# Interface swaps in an antibody Fv against a CopY family regulator

The target was a CopY family transcriptional regulator from unclassified Theionarchaea, or possibly one domain of it.

Target sequence: MFQWHKFSPDEKGIKKILGPLESAIMQIMWEEEISSARDVYEIMRKKDKDTRRSTISIMMNRLCDRGLLDRRSEKGKGGDRYVYTVRIAKEEFSQAVVSKVMRGLLETFQDATLQYVRNHLSEKL

Starting Fv sequence: VH: QVQLVQSGAEVKKPGSSVKVSCKASGGYFHVSSISWVRQAPGQGLEWMGGIYILDDITNYAQKFQGRVTITADESTSTAYMELSSLRSEDTAVYYCARGRGADNFTLLLVWGKGTTVTVSS VL: QSVLTQPPSVSAAPGQKVTISCSGSSSNIGSNYVSWYQQLPGTAPKLLIYDDEYRPSGIPDRFSGSKSGTSATLGITGLQTGDEADYYCGTADDSDGIQMVFGGGTKLTVL

The site combined a helical surface, including target Glu31, Glu32, Arg38, Asp39 and Ile43, with strands carrying Arg72 and Glu74. The heavy chain covered the helices, while both chains met the strands and the loop residue Ile34. Residues are numbered sequentially along each chain, without an antibody numbering scheme.

All structures and effects were computed, not measured, by comparing scores for predicted interfaces. Each mutant was made from and judged against the working design, the best up to that point.

## 1. Heavy-chain R100Y

Heavy-chain R100Y was predicted to be neutral and was not kept. In CDR-H3, Arg100 lay against target Ile34 and formed a salt bridge with Glu74, but sat near the like-charged Arg72. Tyrosine retained the Ile34 contact, reached Val83 and hydrogen-bonded to Glu74. Added packing and relief of repulsion may have offset the lost salt bridge.

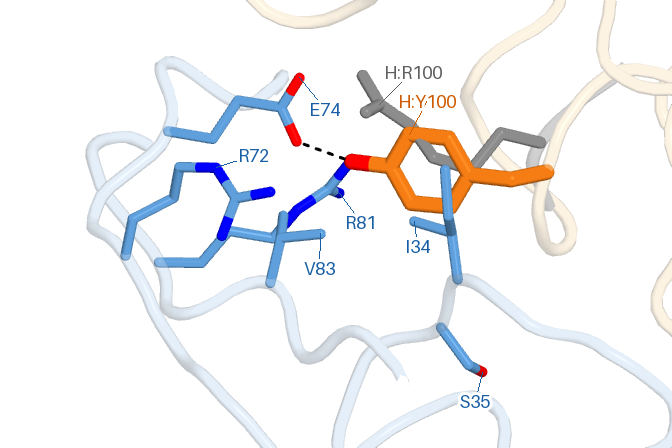
Heavy-chain R100Y near target Ile34, Arg72, Glu74 and Val83, with the old side chain gray, the new one orange and target residues blue. Throughout, dashed lines are the polar contacts of just the one model drawn; the discussion ignores those that don't recur across predictions.

## 2. Heavy-chain G101Y

Heavy-chain G101Y was expected to hurt binding severely. Gly101 in CDR-H3 had only grazed target Asp39, and the tyrosine mutant could not be placed reliably on the target. A large ring may not have fitted at this point in the loop.

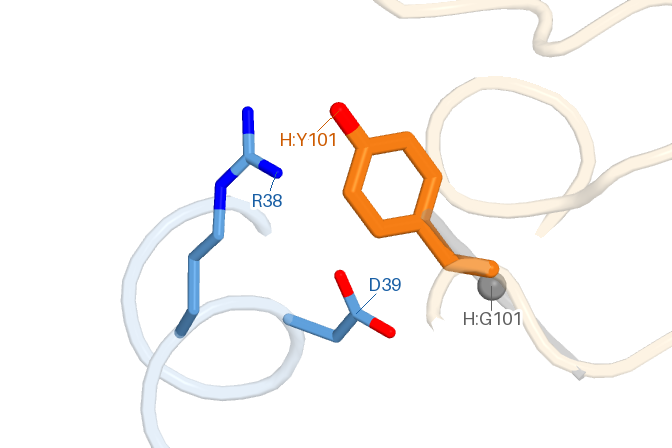
Heavy-chain G101Y overlaid on the earlier pose, beside target Arg38 and Asp39.

## 3. Heavy-chain V31Y/A102W with light-chain Y50F

Heavy-chain V31Y/A102W with light-chain Y50F was far inferior by the score. Heavy-chain Val31 had rested on target Ile43, heavy-chain Ala102 had skimmed Arg38 and Asp39, and light-chain Tyr50 had covered Ile34. No dependable complex emerged. The new heavy-chain rings could have crowded the helical surface, but no swap could be blamed individually.

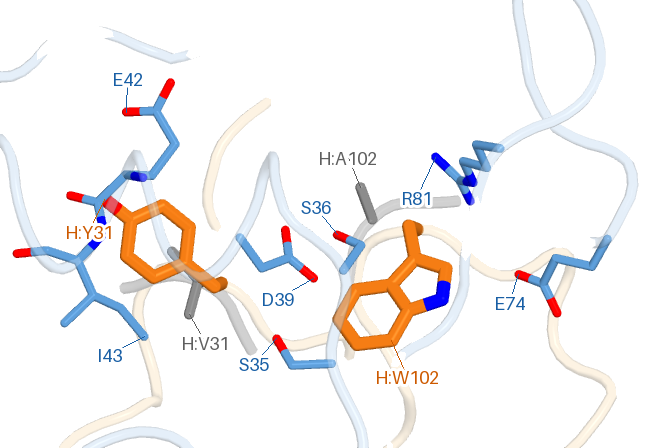
Heavy-chain V31Y/A102W overlaid on the earlier pose, with target Ser36, Asp39, Glu42 and Ile43.

## 4. Light-chain Y50S

With light-chain Y50S, predicted binding was much weaker. This framework tyrosine, just before CDR-L2, had lain against target Ile34, and without it the binding orientation became uncertain. Serine was probably too small and polar to cover that hydrophobic side chain.

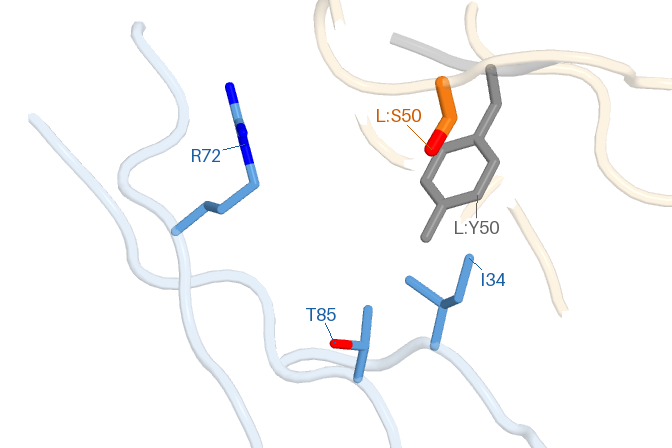
Light-chain Y50S near target Ile34, Arg72 and Thr85.

## 5. Heavy-chain Y28Q

Heavy-chain Y28Q was predicted to be highly deleterious. Tyr28 in CDR-H1 had nestled among target Ile28, Glu31, Glu32 and Ile43, with a backbone hydrogen bond to Glu32. The mutant had no well-defined placement, suggesting that a flexible amide could not replace the broad ring against the isoleucines.

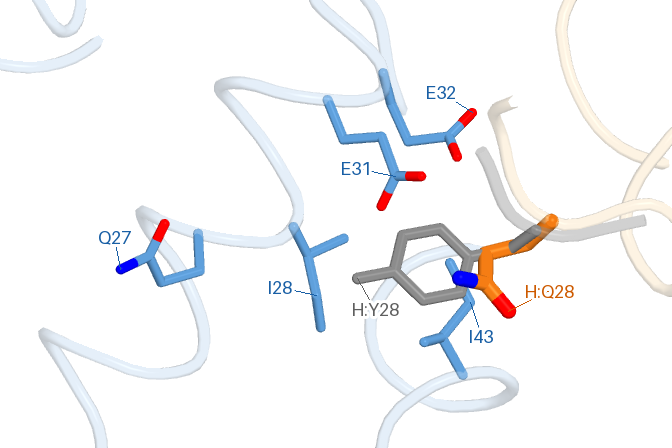
Heavy-chain Y28Q among target Ile28, Glu31, Glu32 and Ile43.

## 6. Light-chain Y54F

Light-chain Y54F was predicted to be tolerated, with no gain, and the tyrosine stayed. Either ring at this CDR-L2 position leaned on target Arg72, so the hydroxyl appeared dispensable.

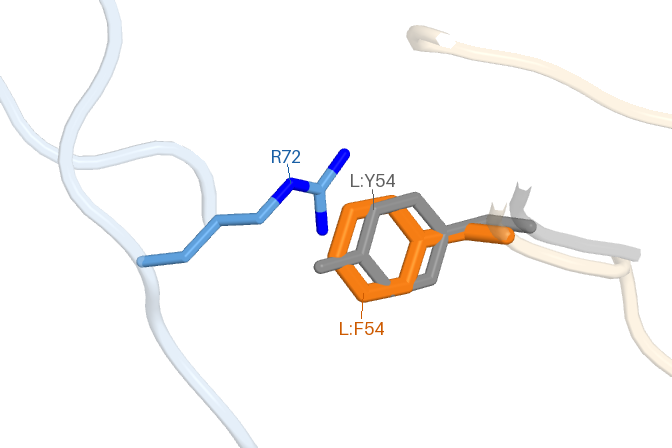
Light-chain Y54F beside target Arg72.

## 7. Heavy-chain V31P/D55E with light-chain Y54L

Predicted binding fell sharply for heavy-chain V31P/D55E with light-chain Y54L. The swaps altered the heavy-chain Val31 contact with target Ile43, the salt bridge from CDR-H2 Asp55 to target Arg38, and the light-chain ring on target Arg72. Proline might have distorted CDR-H1, but with no reliable model of the complex the cause remained open.

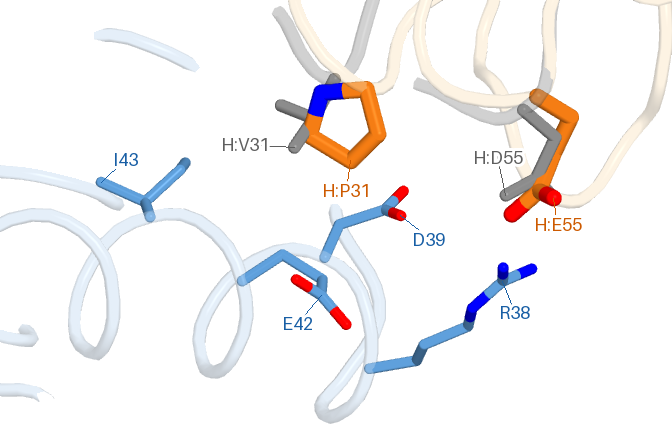
Heavy-chain V31P/D55E overlaid on the earlier pose, with target Arg38, Asp39, Glu42 and Ile43.

## 8. Heavy-chain H30N/A102L with light-chain S95E

Heavy-chain H30N/A102L with light-chain S95E was predicted to be very damaging. Heavy-chain His30 had contacted target Ile43 and Lys46, and heavy-chain Ala102 had lain at the edge of Arg38 and Asp39. Light-chain Ser95 in CDR-L3 had no consistent partner. The mutant's placement was uncertain, and the former contacts did not explain so large a loss.

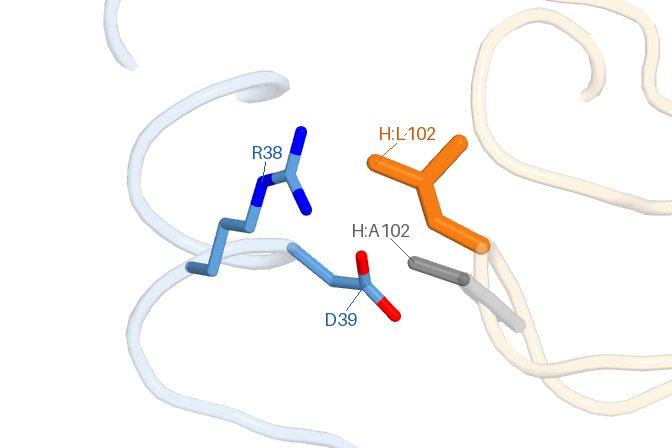
Heavy-chain A102L beside target Arg38 and Asp39.

## 9. Light-chain P56R

Light-chain P56R was predicted to be beneficial and became the working design. Pro56 in CDR-L2 had made no persistent contact, whereas arginine lay along target Glu33 and formed a salt bridge with it. This new pairing probably outweighed the like-charge approaches that appeared elsewhere, of heavy-chain Arg100 to target Arg81 and heavy-chain Asp103 to target Asp39.

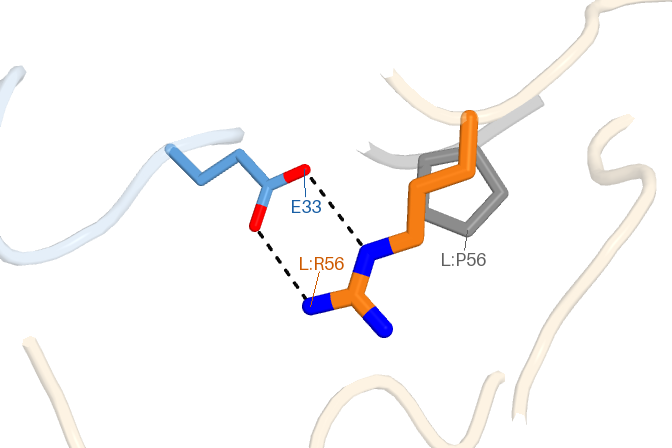
Light-chain P56R beside target Glu33.

## 10. Heavy-chain G27A/D55N/R98G

Heavy-chain G27A/D55N/R98G was expected to hurt greatly. Gly27 in CDR-H1 had made a backbone hydrogen bond to target Glu31, while Asp55 and CDR-H3 Arg98 had paired with target Arg38 and Glu32, respectively. The mutant found no convincing orientation. Removing the charges behind these salt bridges was a plausible cause, though the swaps were not separated.

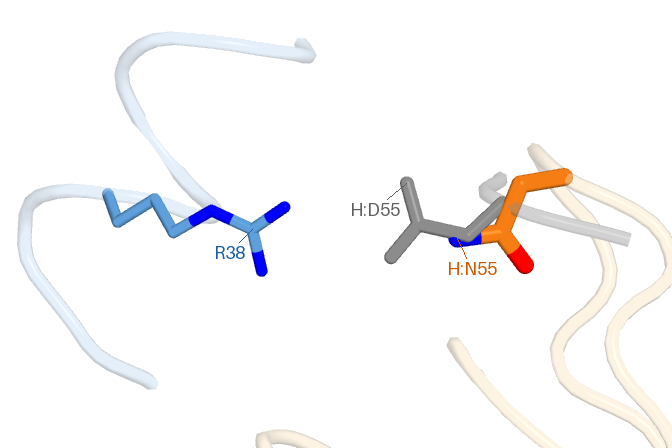
Heavy-chain D55N overlaid on the earlier pose, beside target Arg38.

## 11. Heavy-chain Y28L/R98V/G101N

By the score, heavy-chain Y28L/R98V/G101N was greatly inferior. It removed the Tyr28 ring from the target helices and the Arg98 charge from target Glu32, and added a side chain near target Asp39. No trustworthy complex was obtained. The result agreed with the earlier sensitivity of Tyr28 without isolating it.

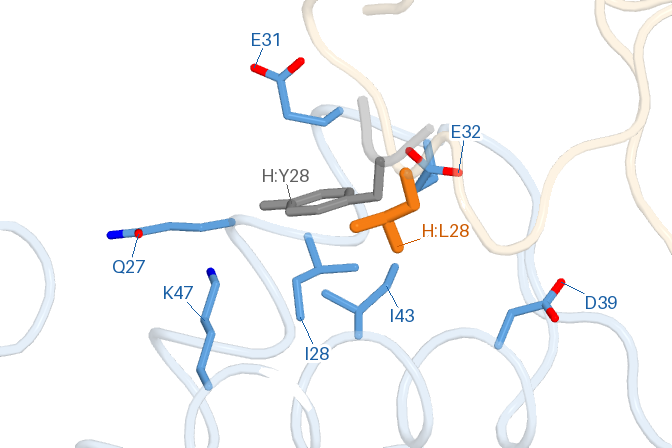
Heavy-chain Y28L overlaid on the earlier pose, among target Ile28, Glu31, Glu32 and Ile43.

## 12. Heavy-chain H30E

Heavy-chain H30E left predicted binding essentially unchanged and was not adopted. Glutamate exchanged the histidine's packing on target Ile43 and Lys46 for a salt bridge with Lys46. Heavy-chain Val31 and Tyr52 also reached target Asp39, light-chain Ser31 made a backbone hydrogen bond to target Lys75, and several like-charge approaches disappeared. These apparent gains brought no net benefit, perhaps because of the lost packing.

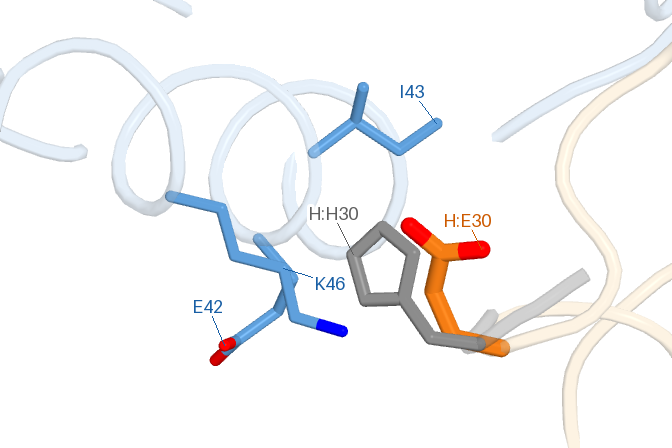
Heavy-chain H30E near target Glu42, Ile43 and Lys46.

## 13. Light-chain Y50W

For light-chain Y50W, predicted binding was much stronger, and the swap joined P56R in the working design. Tyrosine had contacted target Ile34 and Arg72; tryptophan kept these and extended to Val83 and Thr85. Neighboring light-chain Asp51 also settled against target Glu74. Together with the serine result, this suggested that broad coverage of the largely nonpolar patch was what mattered.

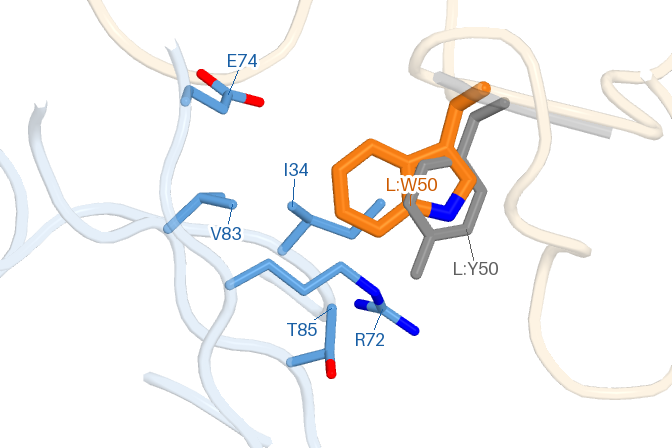
Light-chain Y50W with target Ile34, Arg72, Glu74, Val83 and Thr85.

## 14. Heavy-chain Y28M/V31S with light-chain Y54F

Heavy-chain Y28M/V31S with light-chain Y54F was predicted to be strongly deleterious. Heavy-chain Met28 kept the backbone bond to target Glu32 and the Ile43 contact, but lost the packing on Ile28, Glu31 and Glu32. Heavy-chain Ser31 only brushed target Glu42 and Ile43, where valine had sat firmly. Light-chain Phe54 still met target Arg72 and had been neutral alone, so thinner CDR-H1 packing was the likelier cause.

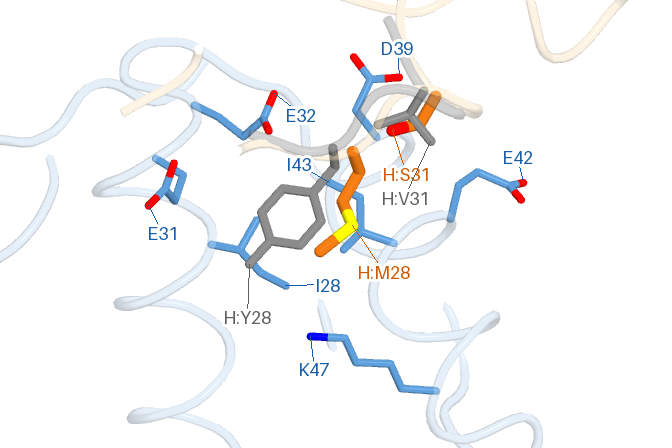
Heavy-chain Y28M/V31S with target Ile28, Glu31, Glu32, Glu42 and Ile43.

## 15. Heavy-chain G27R/D55S/G101N

The predicted effect of heavy-chain G27R/D55S/G101N was neutral, and the working design stood. Arg27 kept the backbone bond to target Glu31, Ser55 gave up an already marginal contact with Arg38, and Asn101 hydrogen-bonded to Asp39. Position 101 could therefore accept a modest polar side chain here.

Elsewhere, heavy-chain Gln1 and Tyr28 lost their backbone bonds to the target, and heavy-chain Arg100 left Ile34. New packing from heavy-chain Val2 and Leu107 and light-chain Tyr33, on target Glu31, Ile34 and Lys75 respectively, may have compensated.

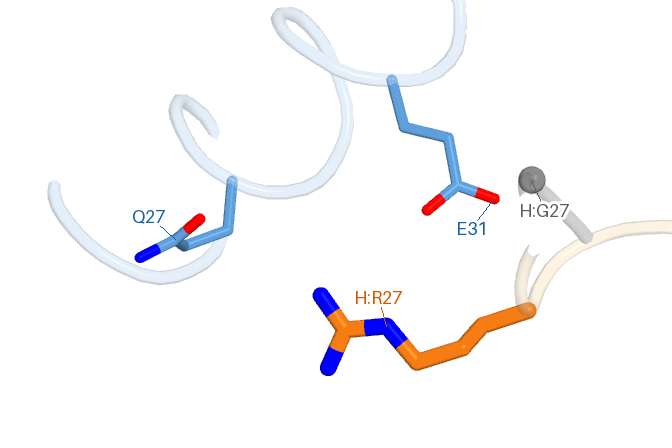
Heavy-chain G27R near target Gln27 and Glu31, with the old binder overlaid on the new pose.

## 16. Heavy-chain G27D

Heavy-chain G27D was inferior by the score. Aspartate preserved the backbone bond to target Glu31 but placed a negative charge beside it. As in the Arg27 mutant, heavy-chain Val2 gained a contact while Gln1 and Tyr28 lost their backbone bonds. Repulsion may explain the poorer result, although the arginine had been accompanied by other swaps.

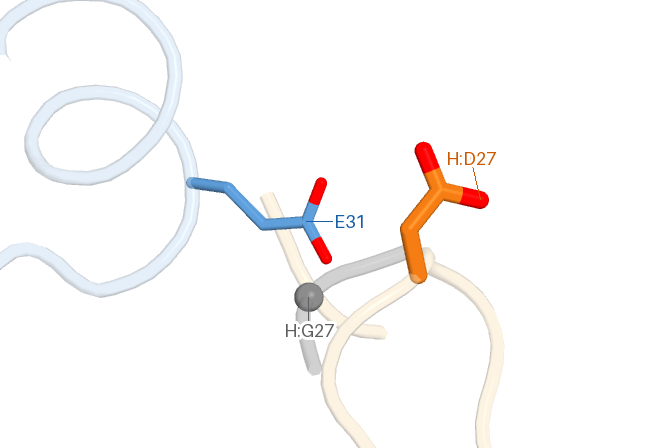
Heavy-chain G27D beside target Glu31, with the old binder overlaid on the new pose.

## 17. Heavy-chain Y52Q/D55K/A102R

Heavy-chain Y52Q/D55K/A102R was predicted to be advantageous and was carried forward. Where Ala102 had hardly reached target Asp39, arginine formed a salt bridge and a backbone hydrogen bond with it and lay against Arg38. Heavy-chain Asp103 also ceased to crowd the charge of Asp39. Position 52 in CDR-H2 had no stable contact before or after, and both Lys55 and Arg102 brought positive charge near target Arg38. The Asp39 pairing was the most plausible source of the gain, but A102R was not tested alone.

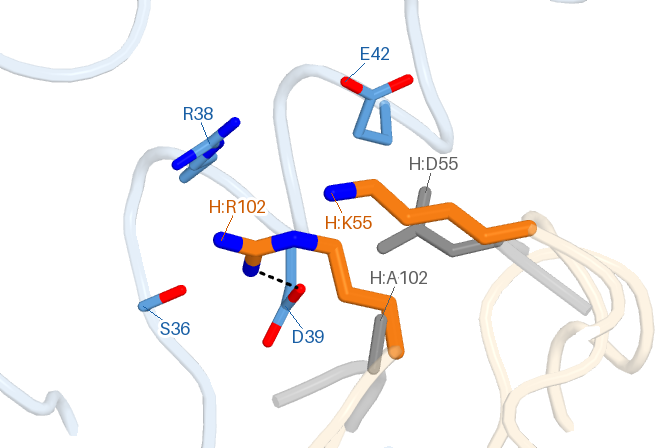
Heavy-chain D55K/A102R with target Ser36, Arg38, Asp39 and Glu42.

## The final design

The best design combined light-chain Y50W/P56R with heavy-chain Y52Q/D55K/A102R. It was far superior to the start by the score, and its interface was predicted with confidence.

Final Fv sequence: VH: QVQLVQSGAEVKKPGSSVKVSCKASGGYFHVSSISWVRQAPGQGLEWMGGIQILKDITNYAQKFQGRVTITADESTSTAYMELSSLRSEDTAVYYCARGRGRDNFTLLLVWGKGTTVTVSS VL: QSVLTQPPSVSAAPGQKVTISCSGSSSNIGSNYVSWYQQLPGTAPKLLIWDDEYRRSGIPDRFSGSKSGTSATLGITGLQTGDEADYYCGTADDSDGIQMVFGGGTKLTVL

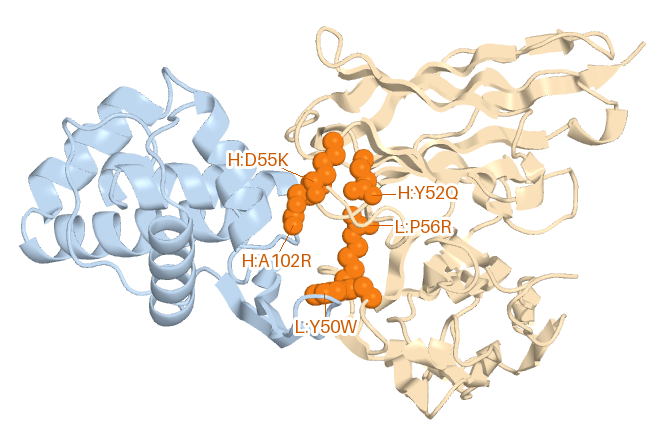
The final complex, with the target pale blue, the binder pale orange and side chains that differ from the start as orange spheres.

## What the predictions favor at this site

The predictions favored large aromatic side chains on both sides of the interface. Tryptophan at light-chain position 50 covered target Ile34, Arg72, Val83 and Thr85, while heavy-chain Tyr28 fitted against target Ile28 and Ile43. Every mutant lacking Tyr28 fared much worse, as did every mutant lacking nearby Val31, although the valine was never changed alone.

Around these rings, arginines matched the target's acidic residues: light-chain Arg56 with Glu33, heavy-chain Arg98 with Glu32 and heavy-chain Arg102 with Asp39. Of these, only Arg56 was isolated by a single swap. There was latitude for tyrosine at heavy-chain position 100, glutamate at heavy-chain position 30 and phenylalanine at light-chain position 54, and the final design did without the original salt bridge from heavy-chain Asp55.

The predictions argued against a small polar residue at light-chain position 50, loss of the ring at heavy-chain position 28, a bulky ring at heavy-chain position 101, and an acid at heavy-chain position 27 beside target Glu31.